The target was the cyclophilin TM1367-like domain-containing protein.

Target sequence: MGTLVLIFESVGEVEVELSGKNPKTVEAIIRATPFESRVNLWGDEIYFRTPVKVPQEVGEEVVELGAVAYWPPGDALCVFFGPTPVSRPGEIRPASPVNVIGRVKGDLERLRKVKQGERVRVEYRP

Starting minibinder sequence: GEEEVRELVASLTPAERRALREAAEQLREQAPEIESPLARRLTQEYVENLLEELAQYDDEEEFTEEEIRQGVAIAPIVNLDYMDEVDELEAQ

Here is the predicted structure of the unmutated complex.
């Protein structure tokens, strides 16, 4: 099982440990790599458009800290490093159900340096 | 443009406009820190126009949880669409 790598202009490489929870979504993301996009911020969530269009698979309404997920309404990848504007106390809540594909490896705090509108590149390393 | 923003805002529900206003205010605070000069200028112009159009609506009512839930996704979608446009313009 390879590694998905998010390369942010501000902080460099962020490695993602892929999970088996949403295998069709994971495969679609891998097949689309490499691709580039622009960062959006929403609370403690980074999200950006992908060329991937897949439906909800195993959708989750609440995710764990460090989750990386695909959000079907926006064809987007999302990285959750804290609460969003719709999170209840003690939870991390996407705008609507997401297909979790993995989790960020290592320290999440550097993600707070990622800026709105900066470029991100997504690569798969077998 | 200004006309596209006006049409977008007019098409939204009150709950959607509330969510978009909150996101636009956050974007206005973040925009000065955008490193690309073109992206920064485009985003600053866009967000001021967006907030101007939103200000023409008085959406001060209380919303049910269902209304909030149905309206919340518009803000991330609008921002994704806008960043696609910025990306396209910078590629020219």
């Amino acid at each position: 099982m390879g590694t998905l790598v998010l390369i942010f202009e501000s902080v460099g490489e962020v490695e993602v440990e892929l999970s088996g929870k949403n295998p069709k979504t994971v495969e679609a993301i891998i097949r689309a790599t490499p691709f580039e996009s622009r960062v959006n911020l929403w609370g403690d969530e980074i999200y950006f458009r992908t060329p991937v269009k897949v439906p909800q698979e195993v959708g989750e309404e609440v995710v764990e800290l460090g989750a990386v997920a695909y959000w079907p309404p926006g064809d987007a990848l999302c990285v959750f490093f804290g609460p969003t504007p719709v999170s209840r106390p003690g939870e991390i809540r996407p705008a609507s159900p997401v297909n979790v594909i993995g989790r960020v490896k290592g320290d999440l705090e550097r993600l707070r340096k990622v800026k709105q509108g900066e470029r991100v590149r997504v690569e798969y390393r077998p | 443009g200004e006309e596209e923003v006006r049409e977008l805002v007019a098409s939204l529900t009150p709950a959607e406009r509330r969510a978009l206003r909150e996101a636009a205010e956050q974007l206005r605070e973040q925009a000065p820190e955008i490193e690309s000069p073109l992206a920064r200028r485009l985003t600053q112009e866009y967000v001021e126009n967006l907030l101007e159009e939103l200000a023409q609506y008085d959406d001060e009512e209380e919303f049910t949880e269902e209304e909030i839930r149905q309206g919340v996704a518009i803000a991330p979608i609008v921002n994704l669409d806008y960043m696609d446009e910025v990306d396209e313009l910078e590629a020219q």

Every structure and binding outcome described here was computed, and none was measured.

## Candidate 1: I74L

With I74L, the design was expected to be a far weaker binder than the starting sequence, which remained the current lead. Neither side chain at this position in the binder's fourth helix touched the target consistently, but neighbouring Ala73 lost its contact with target Trp71. The effect may have been indirect, through the way the helix sat against the rest of the binder.

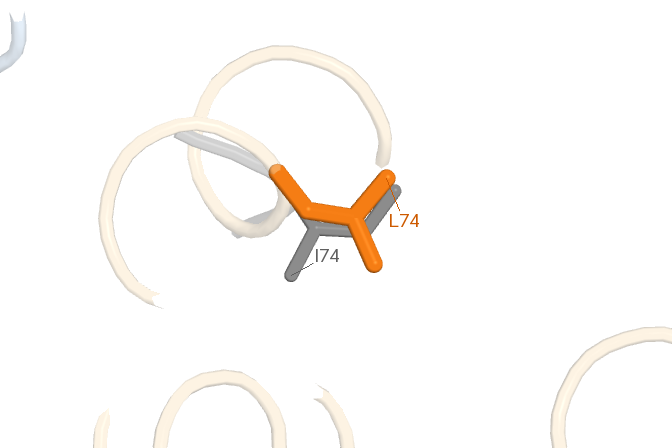
I74L, with no target residue near enough to draw; close-ups show the old side chain in gray, the new in orange and target residues in blue. In every panel, a dashed line is a polar contact in that particular model; some don't hold up in repeat predictions, and the text doesn't count them.

## Candidate 2: E90K

E90K ranked lower and was set aside. Near the end of the fourth helix, Glu90 had formed a salt bridge with target Arg38, whereas lysine put a positive charge beside that arginine, probably replacing attraction with repulsion. Binder Ile77 gained a contact with target Pro73, but binder Leu80 and Asp84 lost packing against target Ala76 and Arg49, respectively.

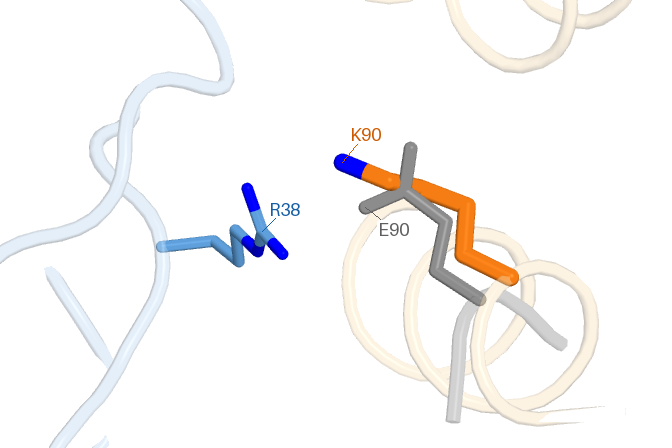
E90K beside target Arg38.

## Candidate 3: N79F

N79F brought a predicted gain and became the current lead. Both asparagine and phenylalanine, midway along the fourth helix, only grazed target Asn40 and Tyr47, and the backbone hydrogen bond from binder Pro76 to Tyr47 disappeared. The contacts did not explain the gain, although a nonpolar side chain may have better supported the helix.

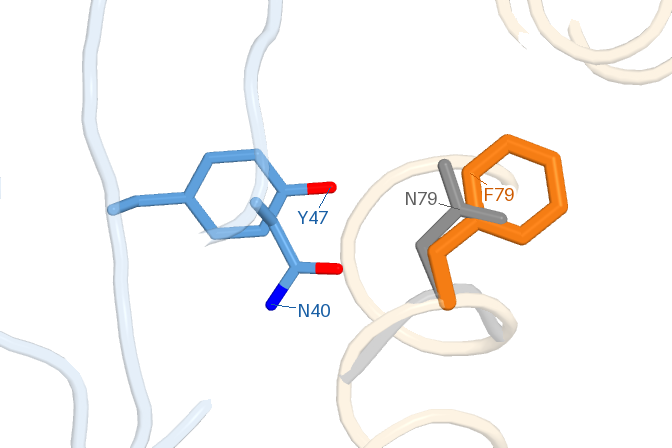
N79F with target Asn40 and Tyr47.

## Candidate 4: A23M

A23M left the prediction essentially unchanged and was not kept. Ala23, in the second helix, had made no lasting target contact, while the longer methionine reached target Trp42 and Tyr47. The hydrogen bond between binder Pro76 and Tyr47 returned, but binder Gln30 lost contact with target Leu41, so gains and losses may have cancelled.

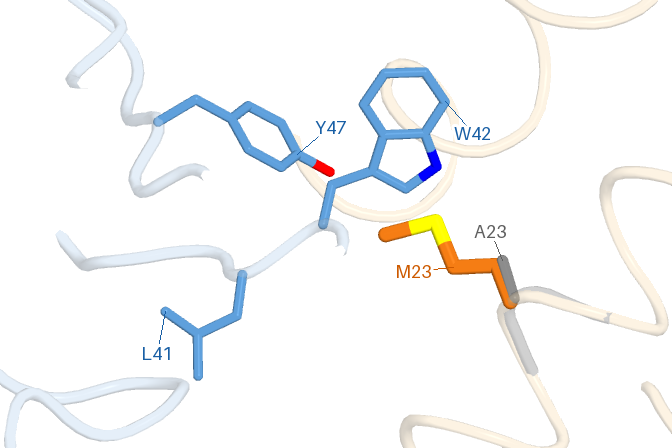
A23M with target Leu41, Trp42 and Tyr47.

## Candidate 5: A73I

A73I ranked level with the current lead, and alanine was retained. Isoleucine preserved this fourth-helix position's contact with target Trp71 and extended to Ser96, while binder Pro76 no longer rested against target Trp42. The extra bulk appeared to redistribute the packing without improving it.

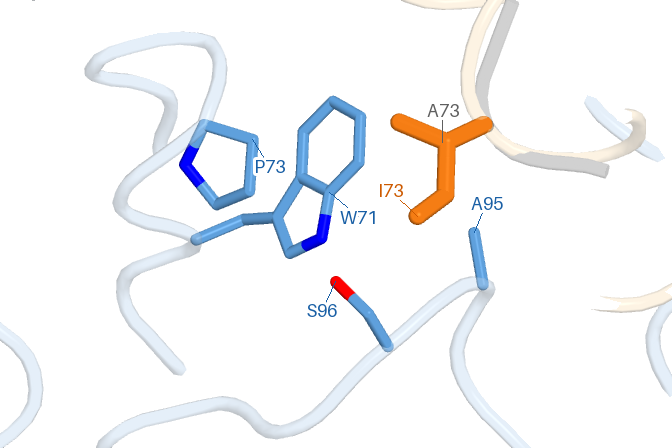
A73I among target Trp71, Pro73, Ala95 and Ser96.

## Candidate 6: P76L

P76L came out ahead in the prediction, making N79F+P76L the current lead. Leucine met the same target aromatics as proline: Trp42, Tyr47 and Trp71. It plausibly filled this hydrophobic site better, and it restored a backbone amide hydrogen to the fourth helix. Binder Ile77 also gained contact with target Pro73, although binder Arg69 came near the similarly charged target Arg93.

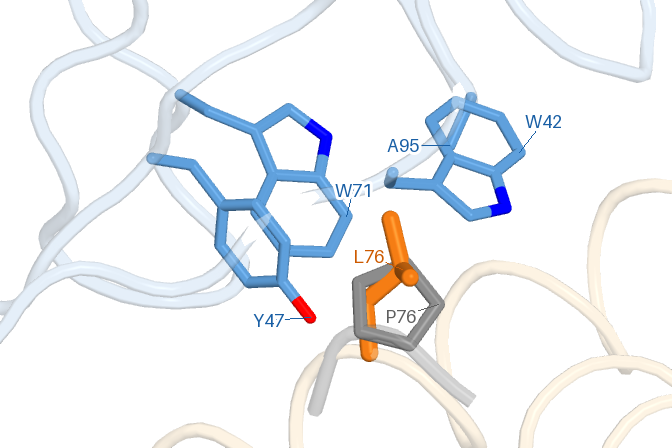
P76L among target Trp42, Tyr47, Trp71 and Ala95.

## Candidate 7: E90W

The E90W candidate was predicted to bind worse and was dropped. Tryptophan lay against target Arg38 but could not replace the glutamate's salt bridge. Together with E90K, this suggested that the negative charge mattered more here than contact alone.

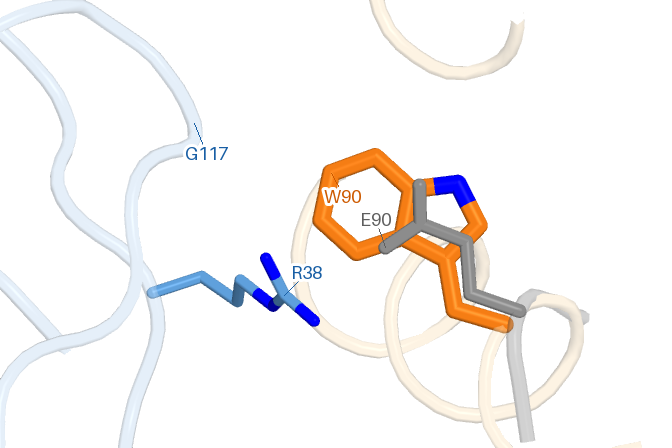
E90W with target Arg38 and Gly117.

## Candidate 8: D84M

D84M produced no clear predicted change and was not adopted. Methionine kept this fourth-helix position against target Arg49 but gave up the aspartate's salt bridge. Binder Asp87 also lost a salt bridge to target Arg119, while the unfavourable proximity of binder Arg69 to target Arg93 was relieved, perhaps in compensation.

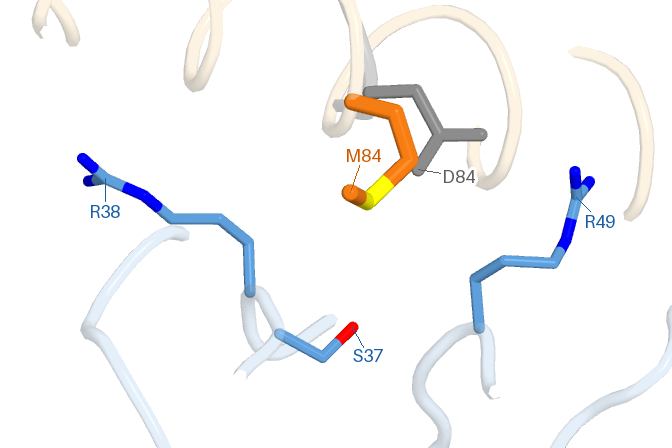
D84M with target Ser37, Arg38 and Arg49.

## Candidate 9: D84P

D84P gave a predicted loss, so the current lead stood. Proline maintained neither the salt bridge nor the packing with target Arg49. Since methionine had been tolerated without a charge, the likelier causes were the lost packing and proline's tendency to disrupt a helix.

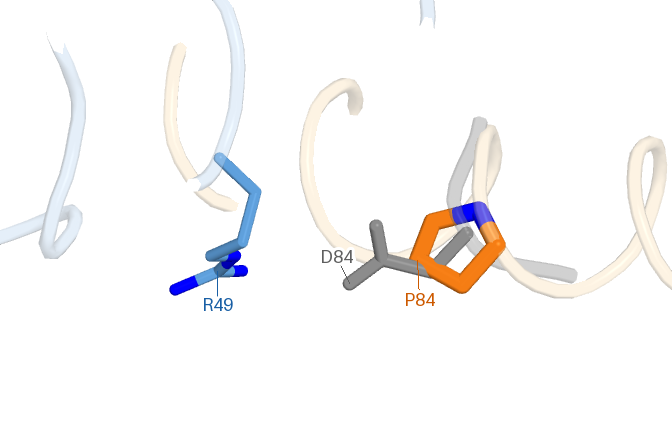
D84P near target Arg49.

## Candidate 10: D87E

With D87E, the ranking stayed about the same, and aspartate was kept. One helical turn beyond binder Asp84, either acid lay against target Arg38 and formed salt bridges with Arg38 and Arg119. These flexible arginines could apparently accommodate the extra methylene group.

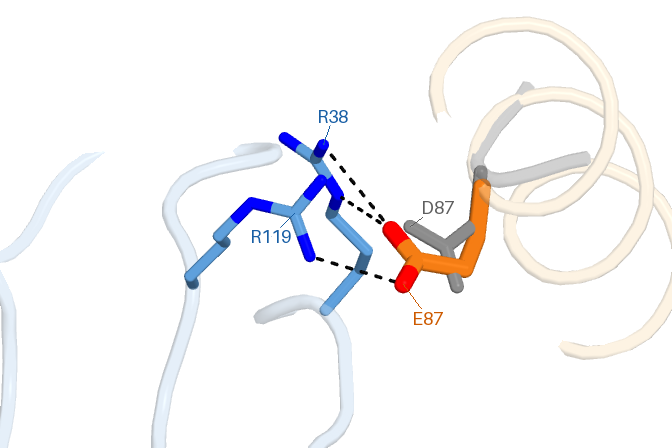
D87E with target Arg38 and Arg119.

## Candidate 11: D84L

D84L came out even in the prediction and was not carried forward. Like methionine, leucine stayed in contact with target Arg49 without the original salt bridge. This supported the inference that a helix-compatible side chain lying along the arginine was sufficient.

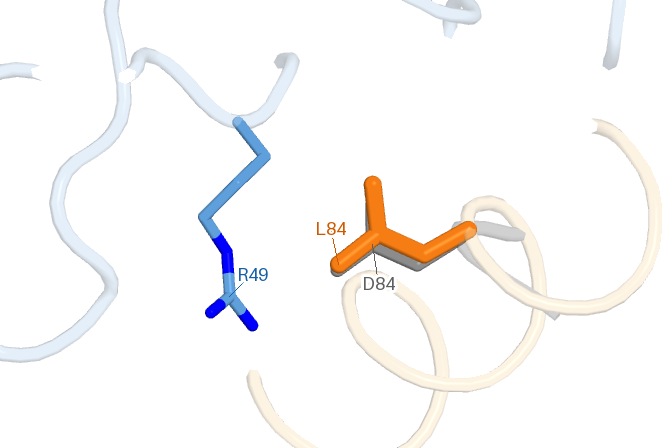
D84L beside target Arg49.

## Candidate 12: E65D

The E65D candidate was expected to bind about as well as the current lead, which was retained. Early in the fourth helix, Glu65 had formed a salt bridge with Arg88 in a target loop, but the shorter aspartate made no stable contact. That ion pair therefore seemed to contribute little.

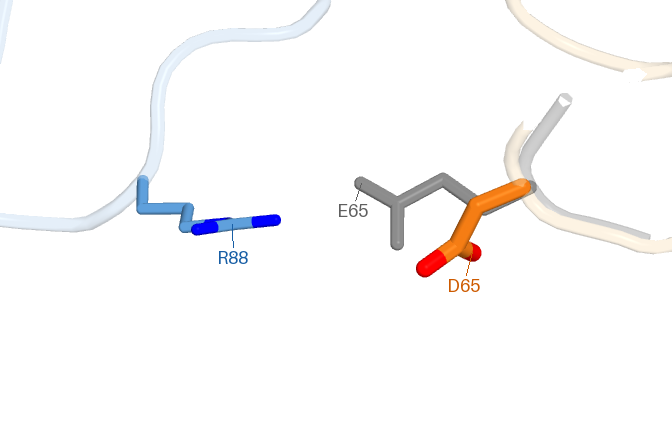
E65D near target Arg88.

## Candidate 13: E33R

E33R ranked neither higher nor lower and was left out. Glu33, in the second helix, had formed a salt bridge with target Lys115, which the arginine only brushed. The tolerance of charge reversal suggested an exposed site where like charges could keep apart.

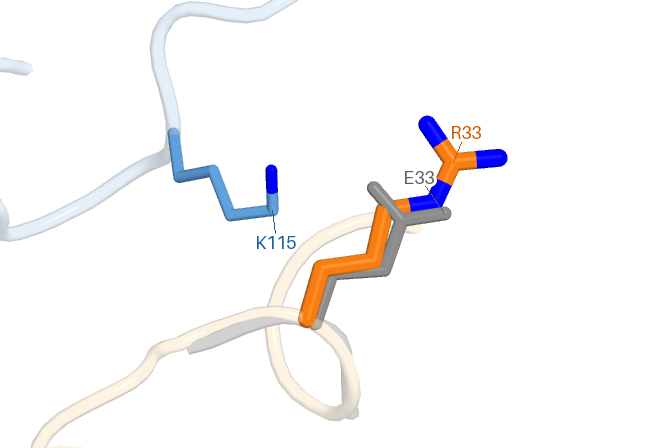
E33R near target Lys115.

## Candidate 14: L76F

L76F came out behind in the prediction, and leucine stayed. Phenylalanine retained the contacts with target Trp42, Tyr47 and Trp71 and added one with Glu45. Its larger, rigid ring may have fitted less well or crowded the acidic side chain; reaching more of the target did not help.

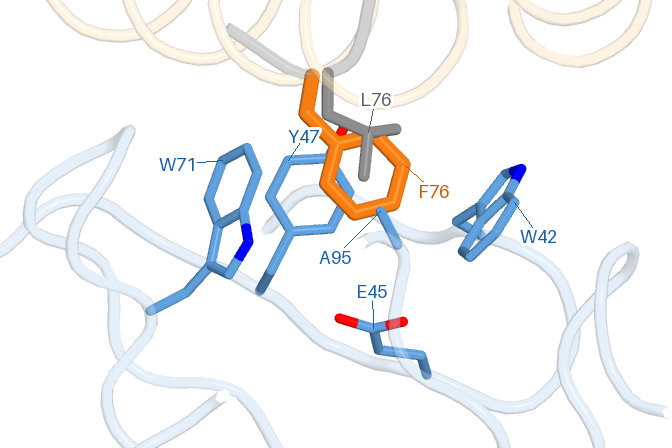
L76F among target Trp42, Glu45, Tyr47, Trp71 and Ala95.

## Candidate 15: F79I

F79I made no appreciable difference to predicted binding, so phenylalanine was kept. Isoleucine likewise only skimmed target Asn40 and Tyr47, and binder Leu80 lost contact with target Ala76. The earlier gain over asparagine thus probably reflected nonpolar character more than the aromatic ring.

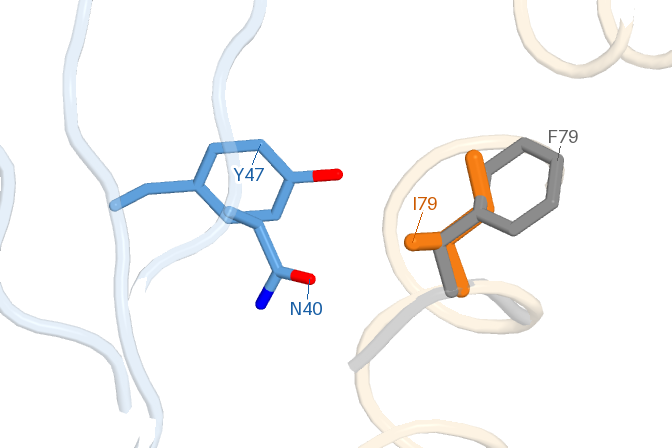
F79I with target Asn40 and Tyr47.

## Candidate 16: E33K

For E33K, the prediction showed neither gain nor loss, and the current lead was unchanged. Lysine gave up the salt bridge and made only glancing contact with target Lys115. This matched E33R and again suggested that the pairing was dispensable.

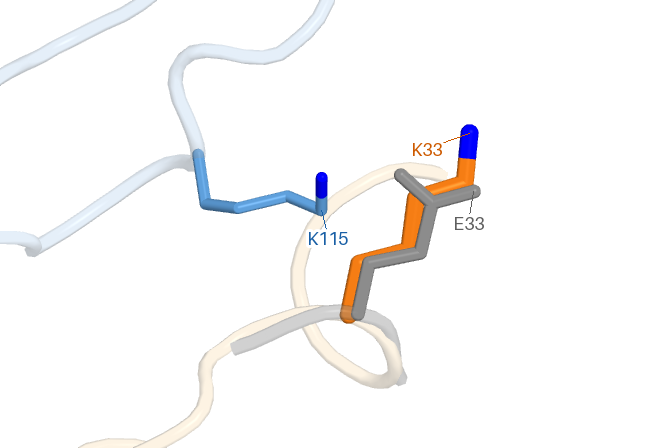
E33K near target Lys115.

## Candidate 17: L80E

L80E ranked far lower and was rejected. At the middle of the fourth helix, Leu80 had nestled among target Tyr47, Phe48, Arg49, Trp71, Gly74 and Ala76. Glutamate touched only Arg49, forming a salt bridge, and binder Ile77 lost contact with target Trp71. The new ion pair apparently could not repay the loss of hydrophobic packing in this largely nonpolar pocket.

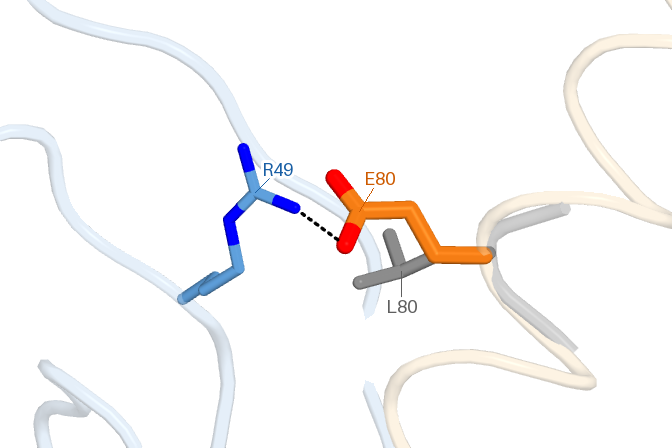
L80E with target Arg49, shown with the old binder superimposed on the new pose.

## The resulting design and the target's preferences

The best design overall carried N79F+P76L. It ranked far higher than the starting design, and its interface was predicted with confidence.

Final sequence: GEEEVRELVASLTPAERRALREAAEQLREQAPEIESPLARRLTQEYVENLLEELAQYDDEEEFTEEEIRQGVAIALIVFLDYMDEVDELEAQ

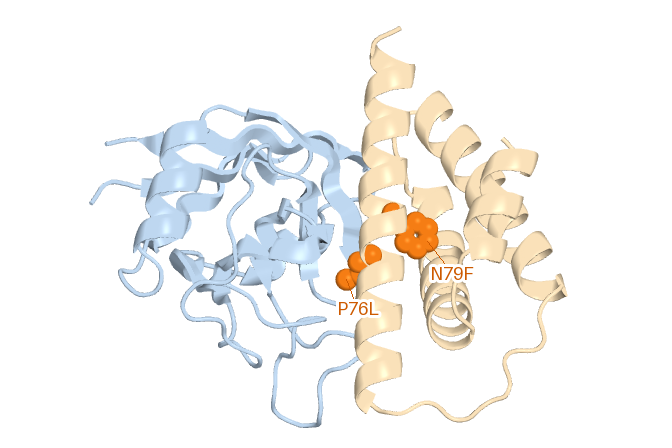
The final complex, with the target in pale blue, the binder in pale orange and the side chains that differ from the start as orange spheres.

The predictions favoured a continuous helix presenting a nonpolar face to target Trp42, Tyr47 and Trp71. Binder Leu76 and Leu80 formed its centre, flanked by Val72, Ala73 and Ile77. Leucine was preferred to proline or phenylalanine at position 76, and strongly preferred to glutamate at 80. Two binder positions mattered despite little or no target contact: 79 favoured a nonpolar side chain over asparagine, and 74 favoured isoleucine over leucine.

Beside this face, binder Asp81, Asp84, Asp87 and Glu90 met the target's Arg38, Arg49 and Arg119. Position 90 favoured its acid, position 87 accepted either acid, and position 84 also accepted methionine or leucine. The salt bridges from binder positions 33 and 65 appeared optional, and extra bulk at 23 or 73 brought no predicted benefit. The features to avoid, according to the predictions, were proline at 76 or 84, a bulky ring at 76, a charge in the pocket holding Leu80, and a positive or aromatic side chain at 90 facing target Arg38.